The target surface at issue runs across several helices of the flagellar protein FliT, from Eubacteriales, and along loops near the end of its chain. The binder meant to cover it is a 92-residue minibinder.

Target sequence, possibly one domain of the protein: MNTELEGLLNQYREYTLKLINVVEEELYDDVEGLLTKREHIIDQINSNQHTKDEFSKVAKDLQILILQKKLTDLMNQKKSKIKNKLKSMAKNKSARKSYNKKFSVDSLFFNKKM

Starting binder: MKKVVLADNEDFKAEAEKVSETLYNVVITVKPSDEAYEELGKELEEEGYEFTPVKDEDGNPAYLVDLPKDFVKLGKMNGVSDARAEKLFPDQ

Predicted structure:
Amino acid sequence: MNTELEGLLNQYREYTLKLINVVEEELYDDVEGLLTKREHIIDQINSNQHTKDEFSKVAKDLQILILQKKLTDLMNQKKSKIKNKLKSMAKNKSARKSYNKKFSVDSLFFNKKM
Amino acid sequence: MKKVVLADNEDFKAEAEKVSETLYNVVITVKPSDEAYEELGKELEEEGYEFTPVKDEDGNPAYLVDLPKDFVKLGKMNGVSDARAEKLFPDQ
Repeated sequence: MNTELEGLLNQYREYTLKLINVVEEELYDDVEGLLTKREHIIDQINSNQHTKDEFSKVAKDLQILILQKKLTDLMNQKKSKIKNKLKSMAKNKSARKSYNKKFSVDSLFFNKKM
Repeated sequence: MKKVVLADNEDFKAEAEKVSETLYNVVITVKPSDEAYEELGKELEEEGYEFTPVKDEDGNPAYLVDLPKDFVKLGKMNGVSDARAEKLFPDQ
């Protein structure tokens, strides 16, 4: 049994659970820091001497891939929520009001800091 | 201002630039052809994005898409999260 590998993968699992919680609460400013800390764990796992069979068994027992899929799906759900809000706002503004956003040569050059 | 590359492949390039605390400008430049440009515009409209036809710095046709900060950050961080998790499972 590779106790160091188990400890590292458990830490990785804990960060993934924290990421899931933070995204559920829509506290998106905290996500990047947690991902960075989780990446440091990946570096330690990759420096650990273990076999593929040891890694696969522990990762399966700790549900690493299942939790990663949950995190991915949750982030996609939150992205879709924001996108649906954008669609509602666009319908309320109408395309004709948006013509006032000055789609003109001057707007293009100004936006490119001419 | 720091730009964030969202996508860069043979068909298009998408770069985001922060404009305010709540808004990013995303410029999507289509690389291969006028047909790809029109197809991208149809996809943007079908997906419900608000966009404006523009020219990039080289005069190539592009789209300017206004996106909230959280939308751009979630997309990037989800991709980063997936890519880094895949480092744990090389080959198999």

Every structure and outcome here is a computational prediction, and none comes from an assay. Each variant is made from the running best and compared with it, beginning with the starting binder, which the model cannot place reliably on FliT.

Problem: N25Q/E47D/R84V alters a strand and both helices of the binder, at positions with no established contacts. I hope you don't mind my asking, but does it loosen the predicted hold on the target?

Solution: No, the predicted hold is about the same. The placement remains uncertain, and the changes are dropped.

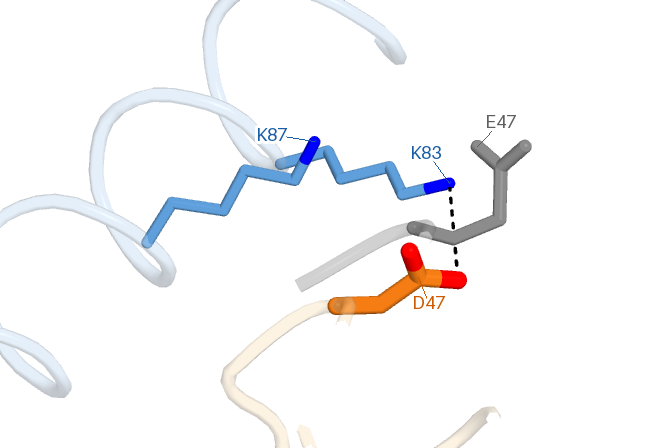
E47D near target K83 and K87, with the old side chain gray, the new one orange and target residues blue. These views use one predicted model apiece and draw its polar contacts as dashes; a bond that most other predictions lack is treated as absent in the text.

Problem: L74D puts an acid in the binder's second helix, where the leucine has no known partner. Before I order it, does it hurt predicted binding?

Solution: Yes, predicted binding suffers. Neither design docks convincingly, so contacts cannot say why.

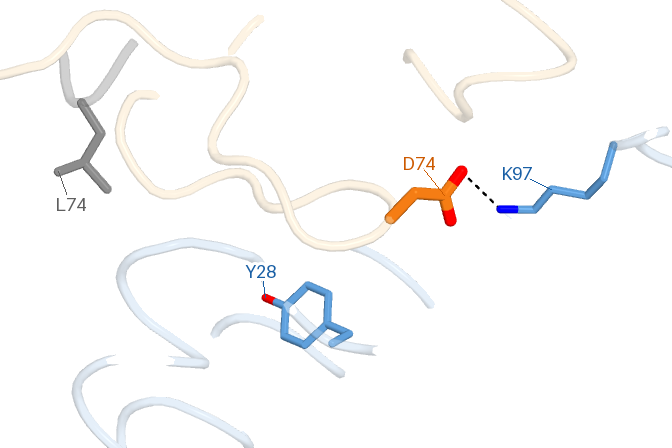
L74D near target Y28 and K97, with the old binder laid onto the new pose.

Problem: G75I adds a side chain to the second helix, at a glycine with no assigned contacts. Would it make the binder better?

Solution: Probably, yes: the prediction improves greatly. The binder now has a defined placement, with I75 against target F109. Isoleucine likely offers that ring a nonpolar surface, and it may also steady the helix relative to flexible glycine. This becomes the running best.

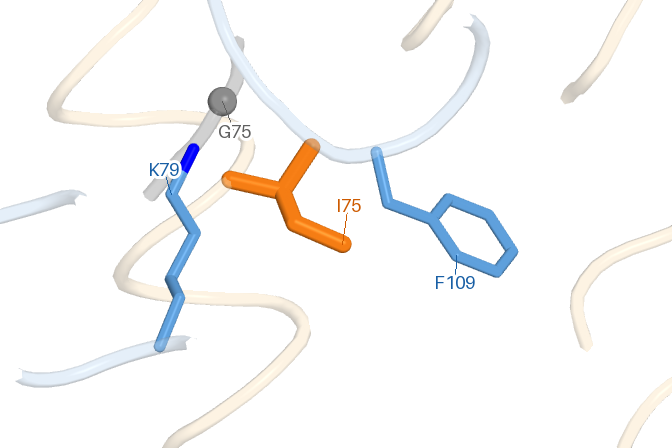
G75I with target K79 and F109.

Problem: L44V shortens a leucine in the binder's first helix that rests on target V105. Is the binder predicted to bind better with it?

Solution: No, much worse. V44 makes no lasting target contact, and binder E43 also loses its packing against V105. Valine is probably too short to reach, and its branching near the backbone suits a helix poorly.

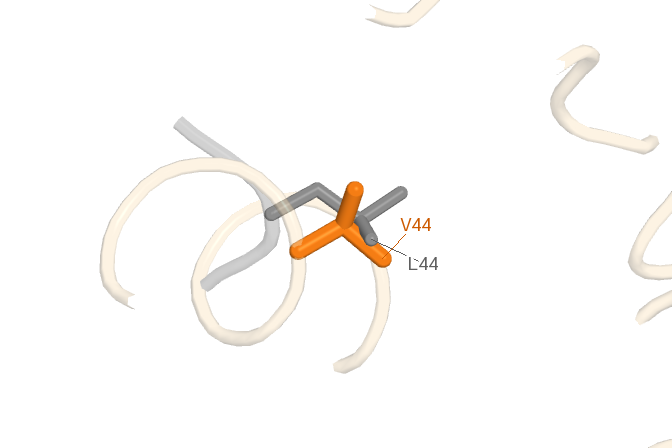
L44V, with the old binder laid onto the new pose and no target residue close enough to draw.

Problem: Binder E39, in the first helix, hydrogen-bonds to the backbone of target K102. Binder L67, on a strand, touches target F109, while the binder's loop residue F89 nestles among target F55, A59, I64 and L65. Does E39V/L67I/F89V help or hurt?

Solution: It hurts the prediction badly, and the binder no longer settles in place. Shrinking F89 plausibly leaves a hydrophobic patch unfilled, but no single change can be blamed.

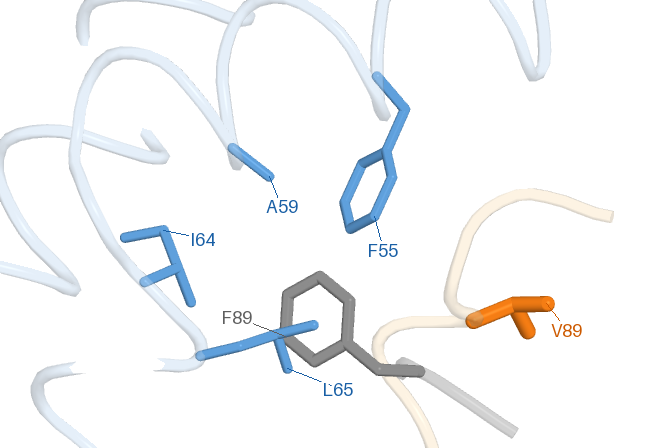
F89V with target F55, A59, I64 and L65.

Problem: L44I swaps the binder leucine that meets target V105 for its isomer. I'm worried it might wreck binding. Should I be?

Solution: To a degree, since binding is predicted to worsen. I44 still reaches V105, though a salt bridge from binder E35 to target K102 disappears. Isoleucine branches near the backbone as valine does, so leucine's shape probably matters as well as its size.

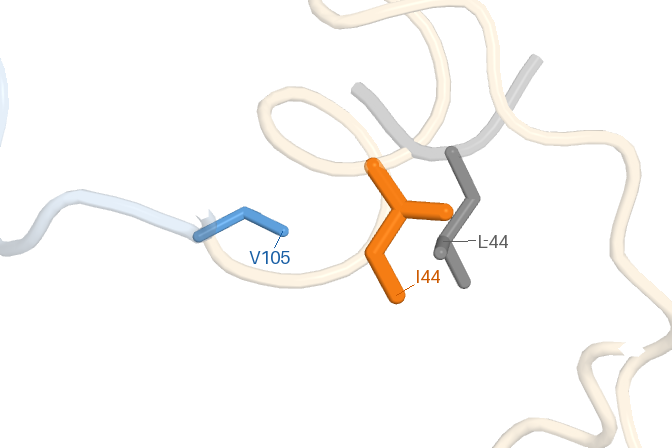
L44I with target V105.

Problem: In the binder's first helix, K42 has no regular partner, while E43 lies against target K101 and V105 and forms a salt bridge with K101. Binder I75 meets target F109. May I ask whether K42D/E43Y/I75E weakens the modelled hold?

Solution: Yes, the modelled hold falls sharply, and the placement becomes unreliable. Losing the salt bridge and putting a charge beside F109 could both contribute, but their effects are not separated.

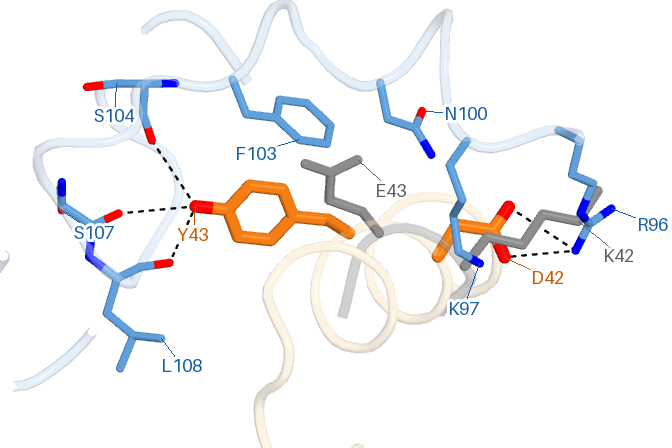
E43Y and K42D with nearby target residues including R96, K97, F103 and L108.

Problem: L67R puts a long, charged side chain where the binder's strand touches target F109. Before it goes on the order sheet, does it hurt binding?

Solution: Yes, predicted binding suffers heavily. The model loses track of where the binder sits, probably because arginine's charge is hard to accommodate in a nonpolar contact.

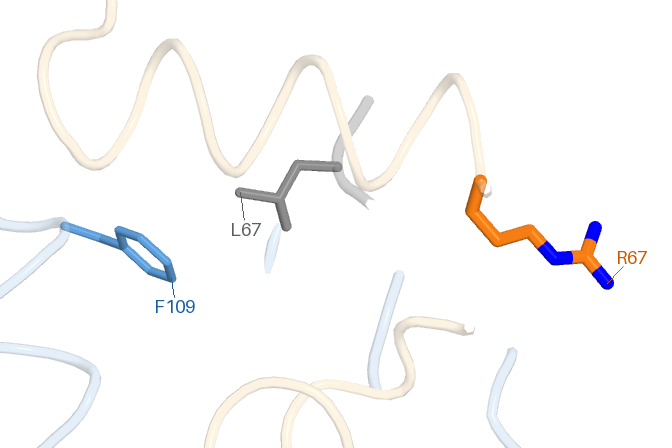
L67R with target F109, the variant laid onto the earlier design's pose.

Problem: F89H exchanges the binder ring that sits among target F55, A59, I64 and L65 for another ring. Would that make a better binder?

Solution: Probably not; it looks far worse, with no dependable docking. Histidine is smaller and more polar, and this patch offers its nitrogens no side chain to hydrogen-bond with. The site seems to need hydrophobic bulk.

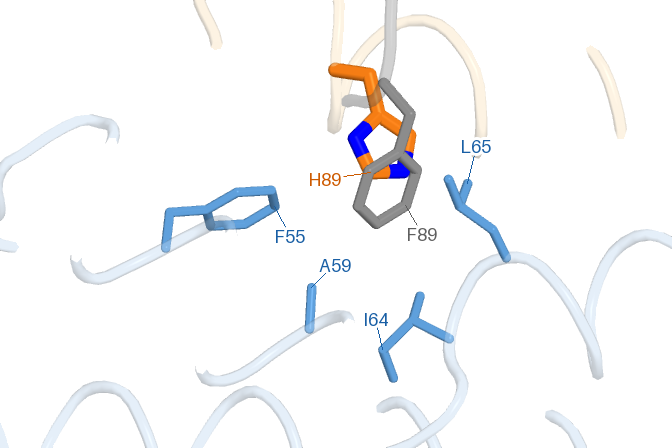
F89H with target F55, A59, I64 and L65.

Problem: Q92Y enlarges the binder's C-terminal residue, which leans on target L65. Does it give better predicted binding?

Solution: No, far worse, and the model cannot position the binder with any certainty. A rigid ring may fit poorly where flexible glutamine can adapt, though there are no new contacts to confirm that.

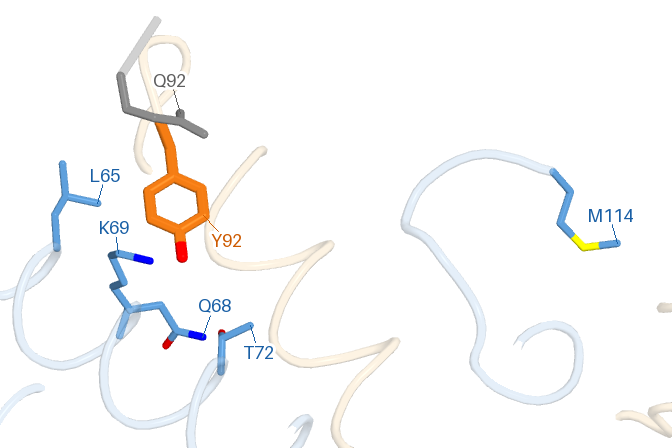
Q92Y with target L65, Q68, K69, T72 and M114.

Problem: K76H replaces a lysine in the binder's second helix that has no persistent target contact. Does it help or hurt?

Solution: It helps, the model predicts. H76 does not engage the target either, but binder L40 gains contact with target V105, while the salt bridge from binder E35 to target K102 is lost. The effect appears indirect, and its cause is unclear. K76H joins G75I in the running best.

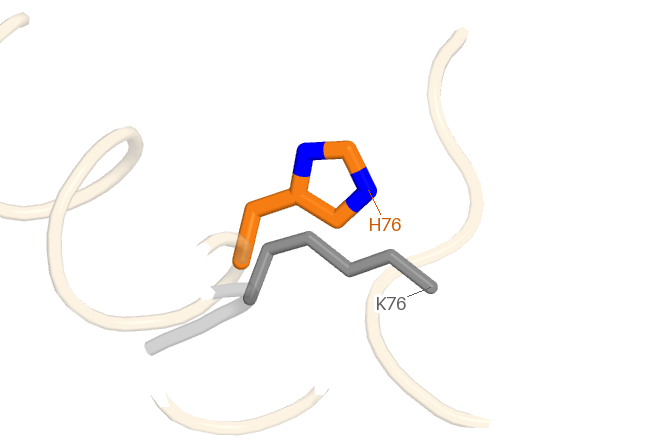
K76H, with no target residue close enough to draw.

Problem: G79L adds bulk in the second helix, at a binder glycine that only grazes target N111. Should I worry that it will spoil binding?

Solution: Yes, binding is predicted to decline. L79 finds no stable partner. Binder D11 and P32 lose target F103, and binder E43 loses its hydrogen bond to the backbone of target V105. The added bulk may shift how the target's loop lies on the binder.

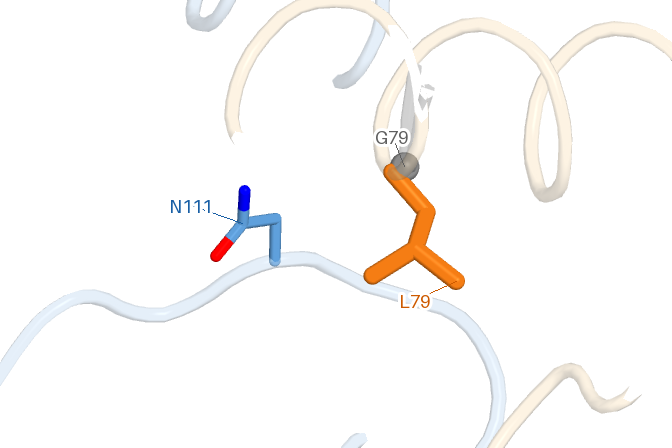
G79L with target N111.

Problem: L67F puts a ring on the binder's strand, where leucine contacts target F109. If you don't mind the question, does it reduce the predicted hold?

Solution: Yes, the predicted hold is reduced. F67 keeps F109 and adds target L86, and binder E46 gains a salt bridge with target K101. However, binder Y49 loses target F109 and binder F71 loses target F110. The larger ring probably disturbs its neighbours' fit, so added contacts need not mean a better design.

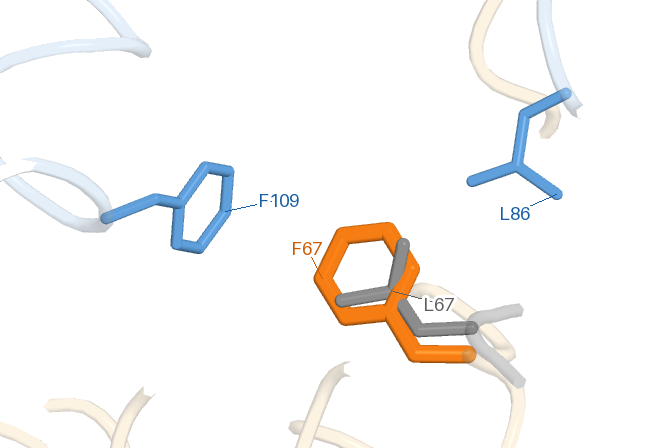
L67F with target L86 and F109.

Problem: A36S adds a hydroxyl to an alanine in the binder's first helix that lies against target F103. Before I order this one, does it harm binding?

Solution: Yes, computed binding drops. S36 only brushes F103, and binder D11 and P32 lose that ring. Binder L40 trades target V105 for F103. A polar group likely makes a poorer seat for phenylalanine.

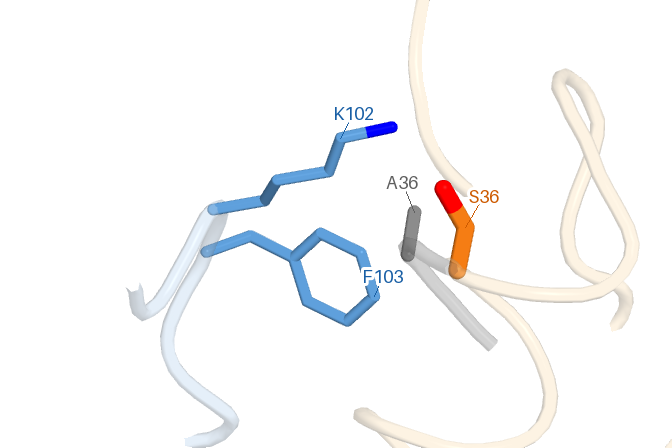
A36S with target K102 and F103.

Problem: A36M gives the same binder alanine, beside target F103, a long nonpolar replacement. Would it improve the binder?

Solution: Probably not; it looks worse. M36 touches F103, as binder E39 and L40 now do, and binder E35 regains its salt bridge with target K102. But binder D11 and P32 lose F103, and binder L44 loses target V105. Methionine seems to displace the ring, suggesting that this position should be small as well as nonpolar.

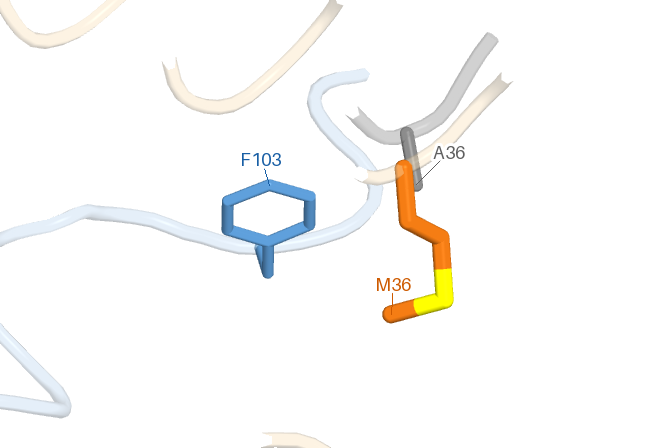
A36M with target F103.

Problem: Binder V27, on a strand, has no consistent target contact, and binder P32, in a loop, touches target F103. Binder R84, in the second helix, lies against target E39 and forms a salt bridge with it. Is binding expected to be better with V27T/P32A/R84Q?

Solution: Yes, the prediction is better. T27 stays off the target and A32 just skims F103. Q84 hydrogen-bonds to target R38, E39 and the backbone of L35, and rests against target E39 and I42. Binder N78 gains a hydrogen bond to target N111, and binder K87 meets target I42. A neutral amide can both donate and accept hydrogen bonds, which may suit this mixture of charges, but the credit belongs to the changes as a group. All three enter the running best.

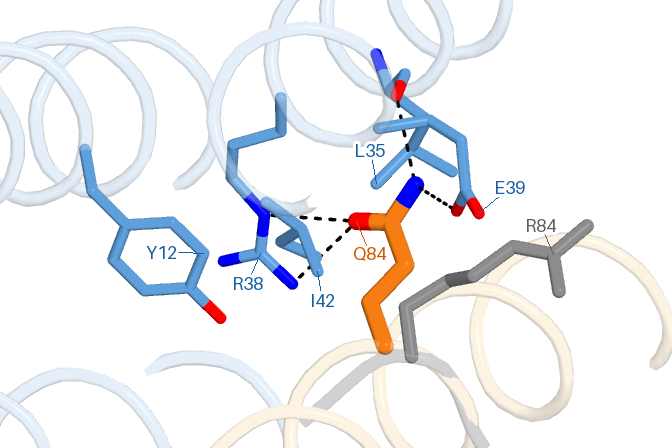
R84Q with target Y12, L35, R38, E39 and I42.

Problem: E21P stiffens a binder loop at a position with no sustained target contact. Does it help or hurt?

Solution: Neither, as far as the model can tell. P21 also stays clear of the target. Binder N78 loses its hydrogen bond and packing with target N111 at no evident cost, and the running best stands.

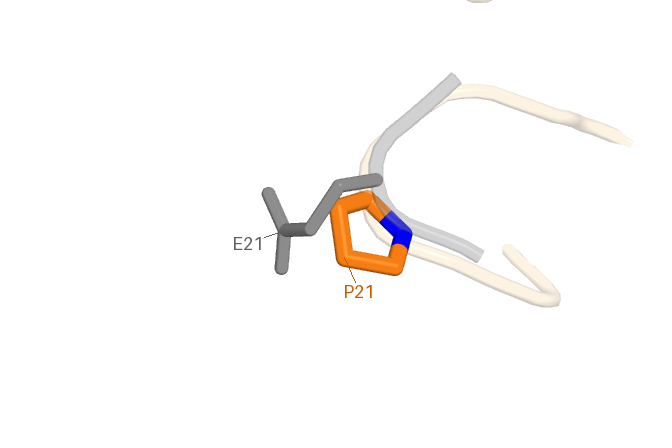
E21P, with no target residue near enough to show.

Problem: E21P/T52Y/D66S combines that loop change with two on the binder's strands, where neither old residue holds onto the target. I'm worried it might ruin binding. Should I be?

Solution: No, predicted binding is about level. None of the new side chains engages the target, which probably explains the tolerance. Binder E43 loses its packing against target V105, and binder K69 its salt bridge with target D29. The changes are not kept.

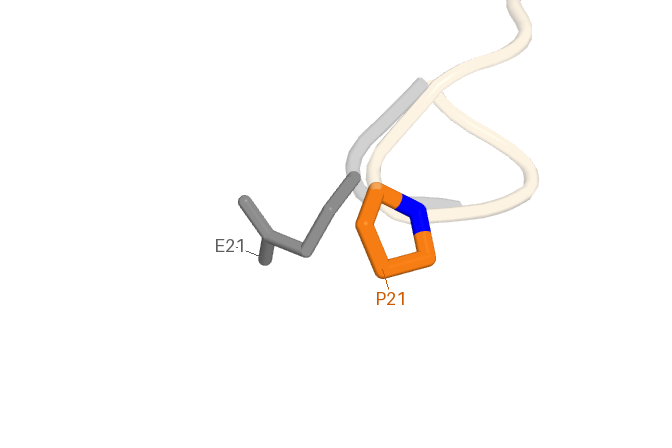
E21P in the combined variant, with no target residue within drawing range.

Problem: In the binder's second helix, F71 contacts target K79, I82, F109 and F110, and L74 contacts target Y28, M75, K78 and K79. Binder S81 hydrogen-bonds to target R38 and Q68 through both backbone and side chain. Might I ask whether F71L/L74A/S81A loosens the hold?

Solution: Yes, the predicted hold is far weaker. L71 loses F110, A74 keeps only K79, and A81 keeps only the backbone bond to R38. Binder I28 also loses target F109, binder E47 its salt bridge with target K83, and binder N78 its hydrogen bond to target N111. The trimming probably costs both packing and polar anchoring, though each change's share is unknown.

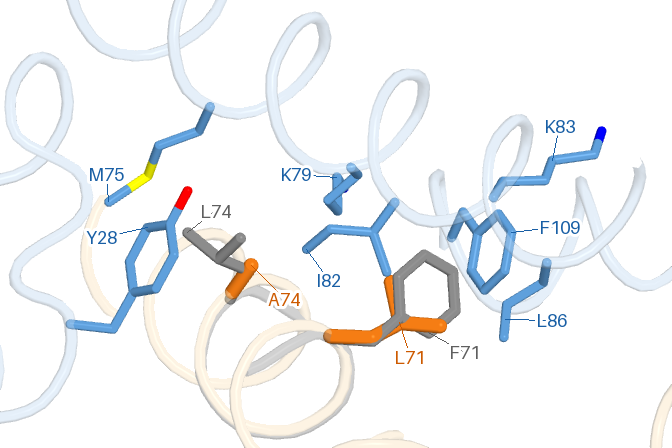
F71L and L74A with target residues including Y28, M75, K79, I82 and F109.

The best design overall carries V27T/P32A/G75I/K76H/R84Q. It is predicted to bind far better than the start, with a confidently modelled interface.

Final binder: MKKVVLADNEDFKAEAEKVSETLYNVTITVKASDEAYEELGKELEEEGYEFTPVKDEDGNPAYLVDLPKDFVKLIHMNGVSDAQAEKLFPDQ

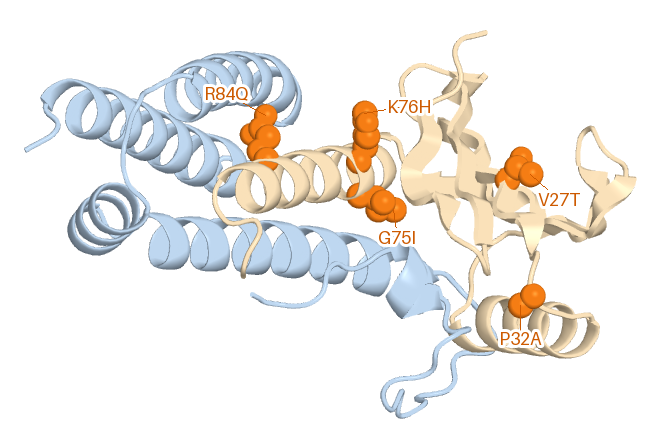
The final complex, with the target pale blue, the binder pale orange and side chains that differ from the start as orange spheres.

The predictions favor a binder that gives the target's loop phenylalanines and V105 a closely fitted nonpolar surface. Target F109 is served by isoleucine at binder 75 and leucine at 67, target V105 by leucine at binder 44, and target F103 by a small alanine at binder 36. At the far end, binder F89 supplies a hydrophobic ring for target F55, A59, I64 and L65.

Along the binder's second helix, the favored design has bulky nonpolar F71 and L74, with hydrogen-bonding S81 and Q84 facing the region around target R38. The evidence for these residues comes mainly from grouped changes.

The predictions argue against charge or a larger ring at binder 67, valine or isoleucine at 44, and serine or methionine at 36. They also disfavor aspartate at binder 74, leucine at 79, histidine at 89 and tyrosine at 92.